# Side-chain swaps in a nanobody against a MafI immunity protein

The target was a MafI family immunity protein from Pseudomonas sp. M47T1, or possibly one domain of it.

Target sequence: MTVYDKIVLTFGRKFEGRLLPEILEGAMNYVGHGEARLAFEILCDHIAEHDVVITLAEYNEAIILAEEMGSNFEELPFVYIRKNLVVD

Starting nanobody: QVQLVESGGGLVQAGGSLRLSCAASGYIDSINAMGWFRQAPGKEREGVAAMILDDDFTLYADSVKGRFTISRDKGKNTVYLQMDSLKPEDTATYYCAAMDIDLGFGDYAHWGQGTQVTVSS

Predicted complex (target, then binder):
């Protein structure tokens, strides 16, 4: 278990009610298999694909997590996620 | 240490315009977004507009879309809020805030002291 396991789970729980439970649980289940970075990347893909509305703070948290876990920023769907941002 | 200083508030008639400024100074290299918030007496603070600084991507609250415009001066680390078609409901203290990729864990880490905007009917 890494510090990122808890951080990714906490981030993912913010999307309860904005993603179908099956979709959210499918992504977050990877954390329990030691794949927190993969869980995060799949969660970002779902946020983009399902046009989830997120706050700028949530977007910025995702940017920080991508950098800290070593995700390839260019392969993440942040361009698409940006289209559904709101001010808080 | 980052400091944000708002200016440009004042008293204006309904239908009028004001331009707010927010100057950022200090160790600002890690600031990646800036925004404007407002708080009226007895109400919760609410977001008004924000900008992601890497490509000047802008966001607005629905209540101000089409009336307010966020912009920045690339050379001076200053963000502006142009407020047109002002209504009495826009009366509030307006705060500048900044996100810092090194601090704040995704949320706004730095806040100005605020500037008062009063819109009379």

The site was mostly helical, taking in target residues 7–14, 56–68 and R82, along with the loop from L85 to D88. Numbering runs sequentially along each chain, without an antibody scheme. All structures and binding effects here were computed; none were measured.

Each candidate was built on and compared with the template, meaning the best design so far.

## F57L and L59V

Should F57L and L59V be adopted, the prediction went, the target would be held far more weakly. In the nanobody's CDR2, F57 had rested against target R82, and L59 against target L56, L85 and V87. Both swaps shrank hydrophobic side chains, and no reliable pose emerged, though neither could be blamed individually.

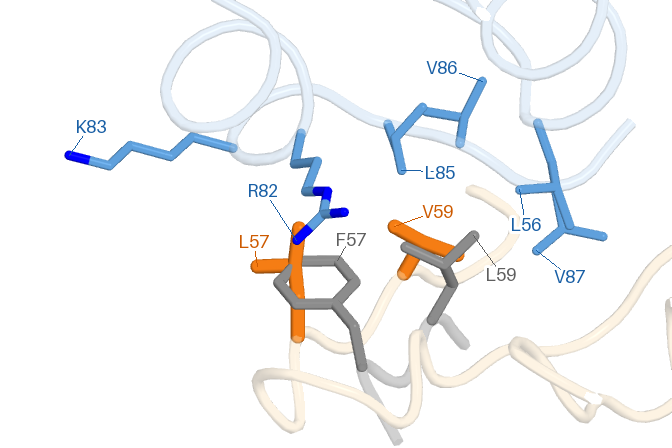
L59V and F57L near target L56, R82, L85 and V87, with old side chains gray, new ones orange and target residues blue. Here and below, any dashes link polar atoms that lie close in one sampled model; a bond that most other predictions lack is treated as absent in the text.

## N32L

The computed verdict on N32L was strongly destabilizing for binding. This CDR1 asparagine had hydrogen-bonded to target N60, whereas leucine only grazed target N60 and I63. Losing the polar partner probably outweighed a new contact between nanobody L59 and target V86.

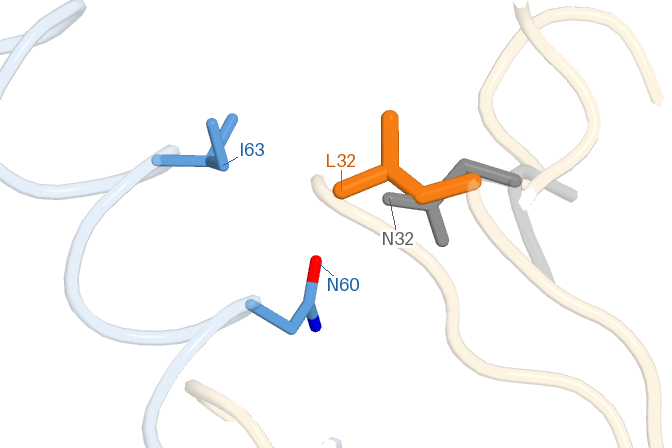
N32L beside target N60 and I63.

## A50L, D55W and F105D

My reading of the prediction was that A50L, D55W and F105D greatly weakened binding. Nanobody A50 and F105 had only brushed the target, but D55 in CDR2 had formed a salt bridge with target R82. Tryptophan cannot supply that charge, one possible reason the pose became uncertain.

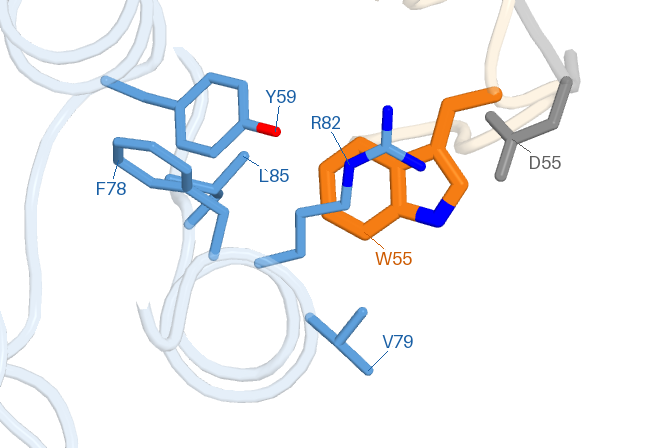
D55W laid onto the template's pose, near target Y59, F78, V79 and R82.

## F57I

With F57I, predicted binding fell sharply. No dependable pose remained once the ring against target R82 was gone. A flat aromatic face suits arginine, and branched isoleucine, like the earlier leucine, presumably made a poor substitute.

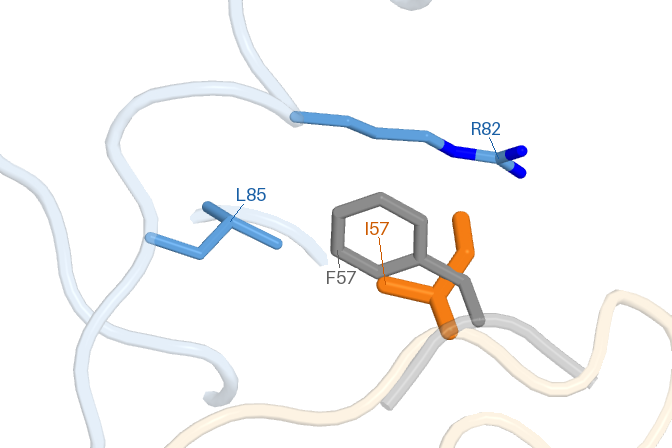
F57I beside target R82 and L85.

## L59Q

Were L59Q adopted, the target was expected to be held much more loosely. The complex could not be placed with confidence. Glutamine put a polar amide where leucine had met target L56, L85 and V87, which offer it no side-chain hydrogen bonds.

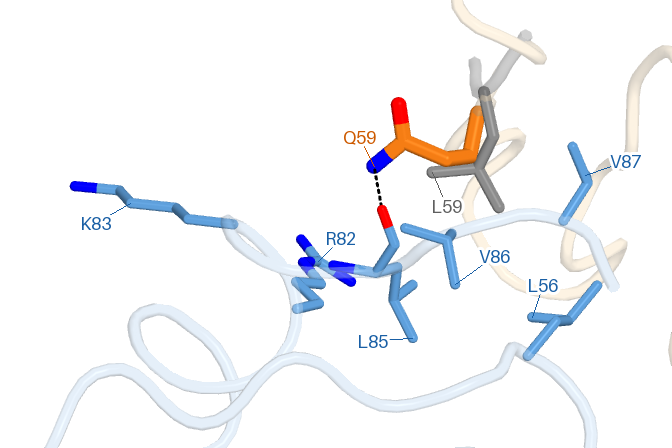
L59Q among target L56, L85, V86 and V87.

## D55S

D55S was classed as heavily destabilizing in the modelled complex. Short, neutral serine could not replace the salt bridge to target R82, and no convincing pose was found. Made alone, this swap suggested that the aspartate mattered even with nanobody D54 still present.

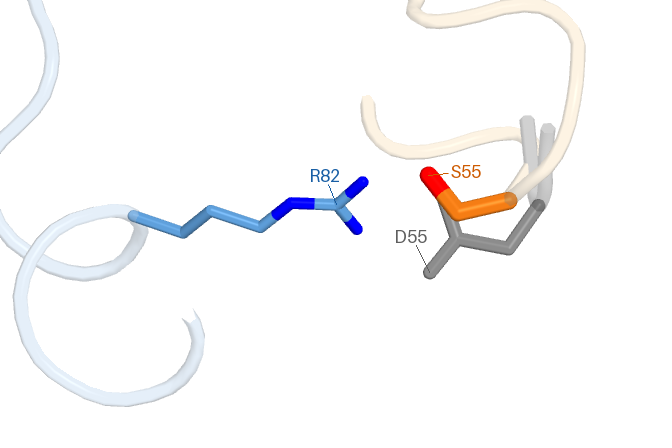
D55S laid onto the template's pose, beside target R82.

## L59H

I took from the calculation that L59H weakened binding severely. Again the pose was unresolved. Histidine's rigid, polar ring probably suited the greasy patch of target L56, L85 and V87 no better than glutamine had.

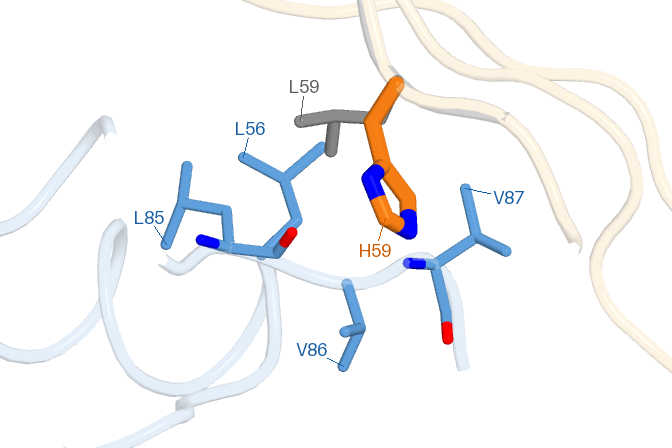
L59H laid onto the template's pose, near target L56, L85 and V87.

## D55W and G106I

With D55W and G106I, modelled binding dropped steeply, and no trustworthy pose was left. The charge facing target R82 was removed again, while isoleucine added bulk where a CDR3 glycine had skimmed target A57, N60, E61 and I64. Either could have contributed.

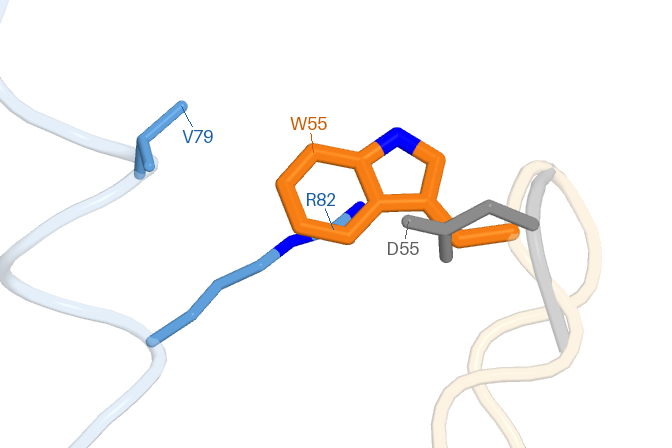
D55W laid onto the template's pose, near target V79 and R82.

## D54P, L59N and F105Y

Had D54P, L59N and F105Y been adopted, the predicted hold on the target would have been far weaker. Proline removed a salt bridge to target R82, asparagine made the hydrophobic contact at nanobody position 59 polar, and tyrosine altered a marginal CDR3 contact. With no credible pose, their effects were inseparable.

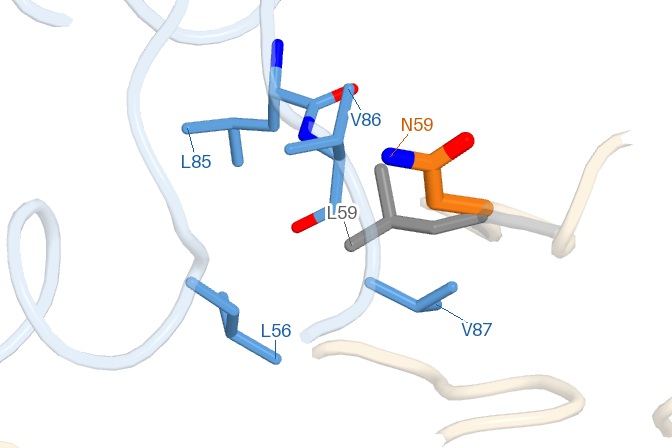
L59N laid onto the template's pose, near target L56, L85 and V87.

## I101H

The computed verdict on I101H was stabilizing for binding. In CDR3, isoleucine had made only glancing contact with target I63, I64 and E67. Histidine lay against E67 and hydrogen-bonded to it, apparently giving that carboxylate a partner that a hydrocarbon could not. This candidate became the template.

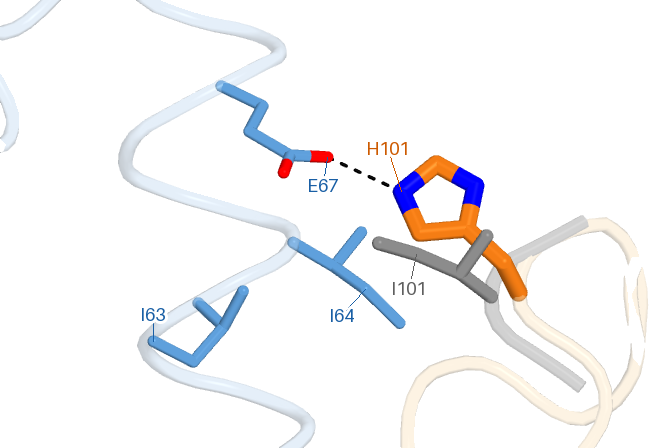
I101H beside target I63, I64 and E67.

## T58P, G104L and D107G

As I read the model, T58P, G104L and D107G together strengthened binding. Nanobody G104 had made no lasting contact, but leucine settled against target I7, E61, I64 and L65. Nearby, nanobody F105 gained target T10 and F11, and H101 gained target I64, although G106 lost a backbone hydrogen bond to target N60.

Nanobody position 58 stayed off the target, and 107 still only brushed target A57. Hydrophobic burial by CDR3 seemed the likeliest explanation, but no swap was isolated. All three entered the template.

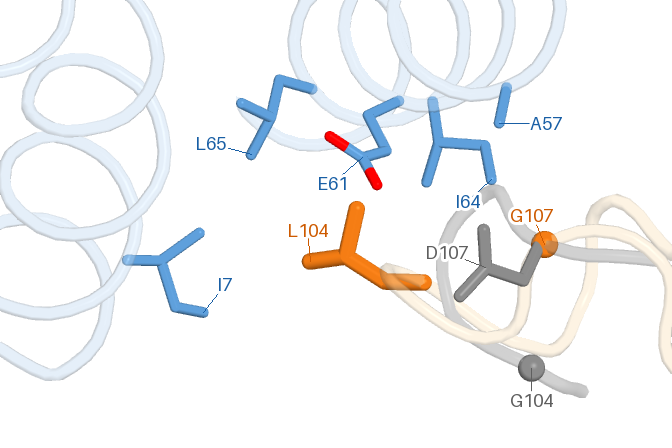
G104L and D107G near target I7, A57, E61, I64 and L65, with the old binder laid onto the new pose.

## G107P

With G107P, predicted binding weakened greatly. Proline made firmer contact with target A57 than glycine had, but nanobody L104 lost target I7, E61 and L65. Its constrained backbone probably reshaped CDR3, trading a broad contact for a small one.

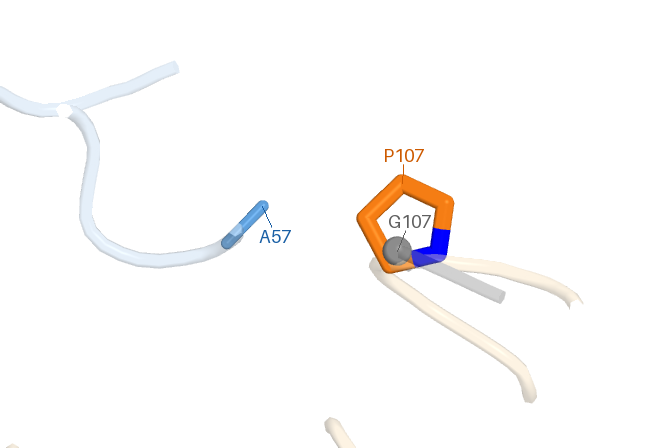
G107P beside target A57.

## L59F

Should L59F be taken up, the model indicated, the target would be gripped far less tightly. Phenylalanine kept target L56 and L85 and added V86 and V87, while nanobody A33 gained target L56. These contacts did not explain the result. Together with the smaller and polar replacements, it suggested that leucine's shape mattered as well as its hydrophobicity.

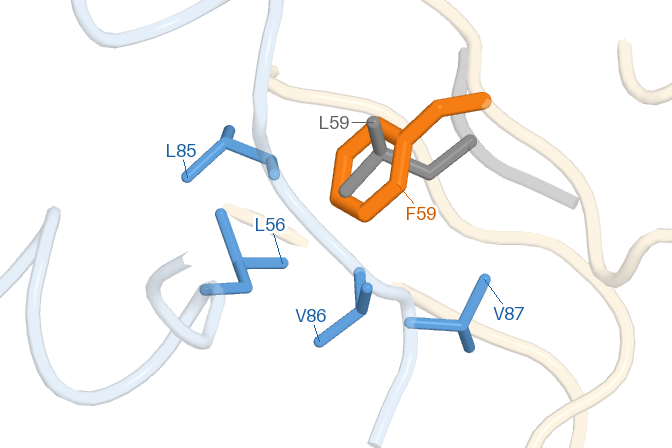
L59F among target L56, L85, V86 and V87.

## A33K and Y108R

A33K with Y108R came out as strongly destabilizing for predicted binding, without a reliable pose. Lysine put a charge where the CDR1 alanine had grazed hydrophobic target L56. Arginine removed a CDR3 ring from target D88, and any attraction to that acid evidently did not rescue the pair.

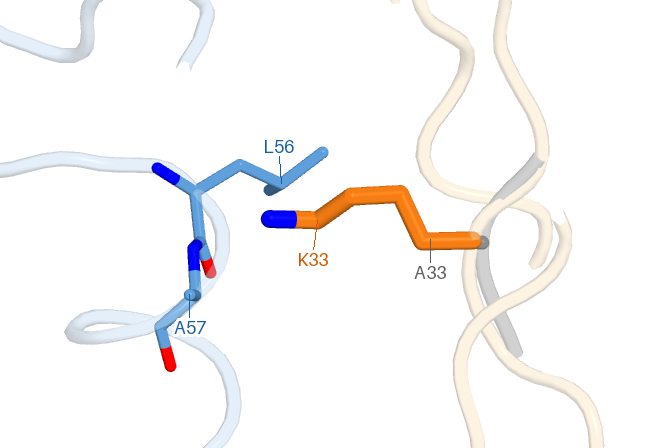
A33K laid onto the template's pose, near target L56 and A57.

## D55Y, L103V and F105Y

My reading was that D55Y, L103V and F105Y greatly reduced predicted binding. Nanobody Y55 leaned on target R82, but the salt bridges from both 55 and D54 disappeared. Nanobody F105 had covered target I7, T10, F11, K14 and E61; tyrosine merely brushed E61, which nanobody L104 also lost. Position 103 stayed marginal. Lost charge pairing and a poorly accommodated hydroxyl were both plausible causes.

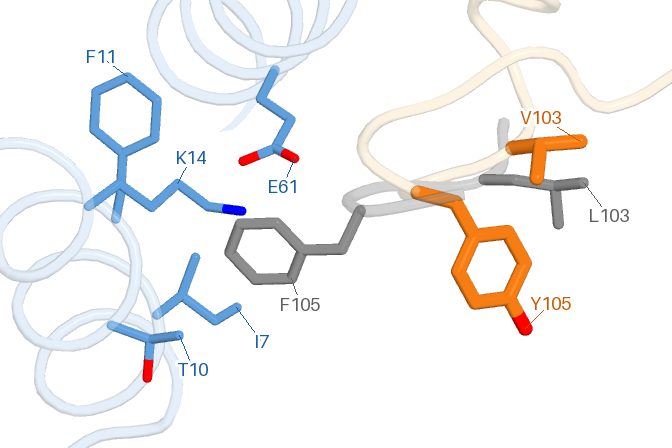
F105Y and L103V, with target I7, T10, F11, K14 and E61.

## M99P and H101V

With M99P and H101V, computed binding deteriorated sharply. In CDR3, methionine had spanned target L56, A57 and N60, but proline kept only N60. Valine scarcely reached target I64 and could not hydrogen-bond to target E67. Nanobody L59 also lost target L56, and new contacts from nanobody A33, F37 and A50 apparently failed to compensate.

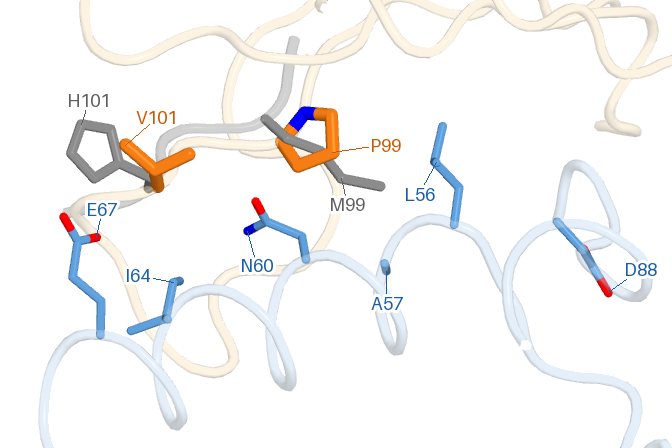
M99P and H101V near target L56, A57, N60, I64 and E67.

## L103Y and L104G

Were L103Y and L104G adopted, the target was expected to be held more weakly. Neither new residue made steady contact, and nanobody F105 lost target T10, F11 and K14. This mirrored the gains seen when L104 arrived, suggesting that it helped seat its neighbour, though the tyrosine's part remained unknown.

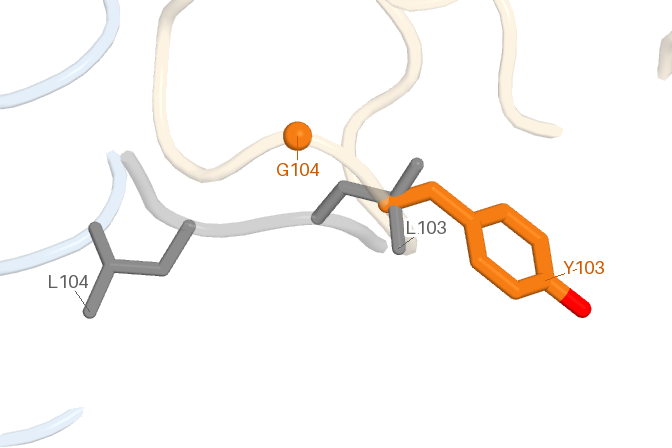
L104G and L103Y, with the old binder laid onto the new pose and no target residues drawn.

## A33M and D54E

The modelled verdict on A33M with D54E was stabilizing for binding. Methionine reached target L56, Y59 and N60, where alanine had only grazed L56. Glutamate gave up the salt bridge to target R82 and hardly met it. Filling space with an uncharged, flexible chain probably outweighed that loss, although the swaps were not separated. Both were kept.

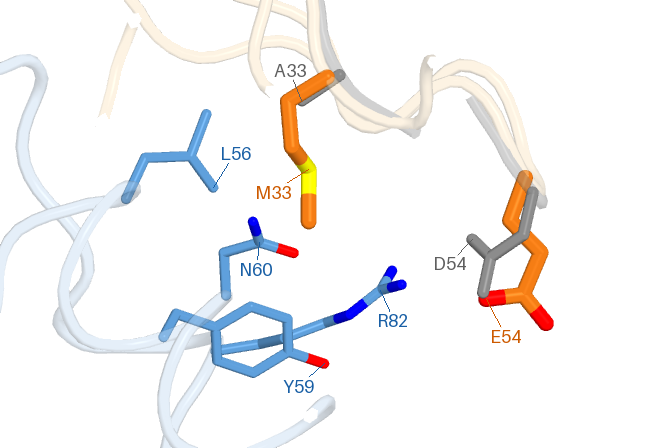
A33M and D54E near target L56, Y59, N60 and R82.

## What the target wants

That candidate was the best overall, carrying A33M, D54E, T58P, I101H, G104L and D107G. Its predicted binding was far better than the starting design's, and its modelled interface was confident.

Final nanobody: QVQLVESGGGLVQAGGSLRLSCAASGYIDSINMMGWFRQAPGKEREGVAAMILEDDFPLYADSVKGRFTISRDKGKNTVYLQMDSLKPEDTATYYCAAMDHDLLFGGYAHWGQGTQVTVSS

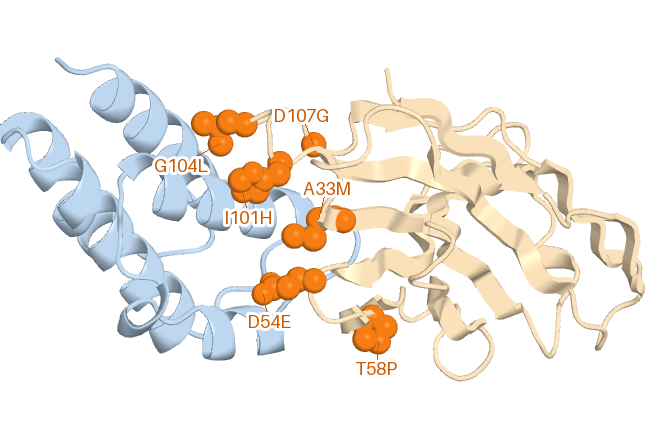
The final complex, with the target pale blue, the nanobody pale orange and side chains that differ from the start as orange spheres.

The predictions favored hydrophobic coverage with well-placed polar partners. Around target L56, that meant nanobody M33, I52, M99 and leucine specifically at 59, which also met target L85. Target R82 was best served by aspartate at nanobody 55 and an aromatic ring at 57, while the salt bridge from 54 appeared dispensable.

Target N60 and E67 favored hydrogen-bonding partners, nanobody N32 and H101. The surface formed by target I7, F11, I64 and L65 suited nanobody L104 and F105, while nanobody F37 and Y108 rested on target D88.

The predictions argued against neutralizing nanobody 55, removing the ring at 57, making 32 hydrophobic, changing the size or polarity of 59, or putting proline at 107. Extra contacts alone did not guarantee better predicted binding, particularly when they came at the expense of existing ones.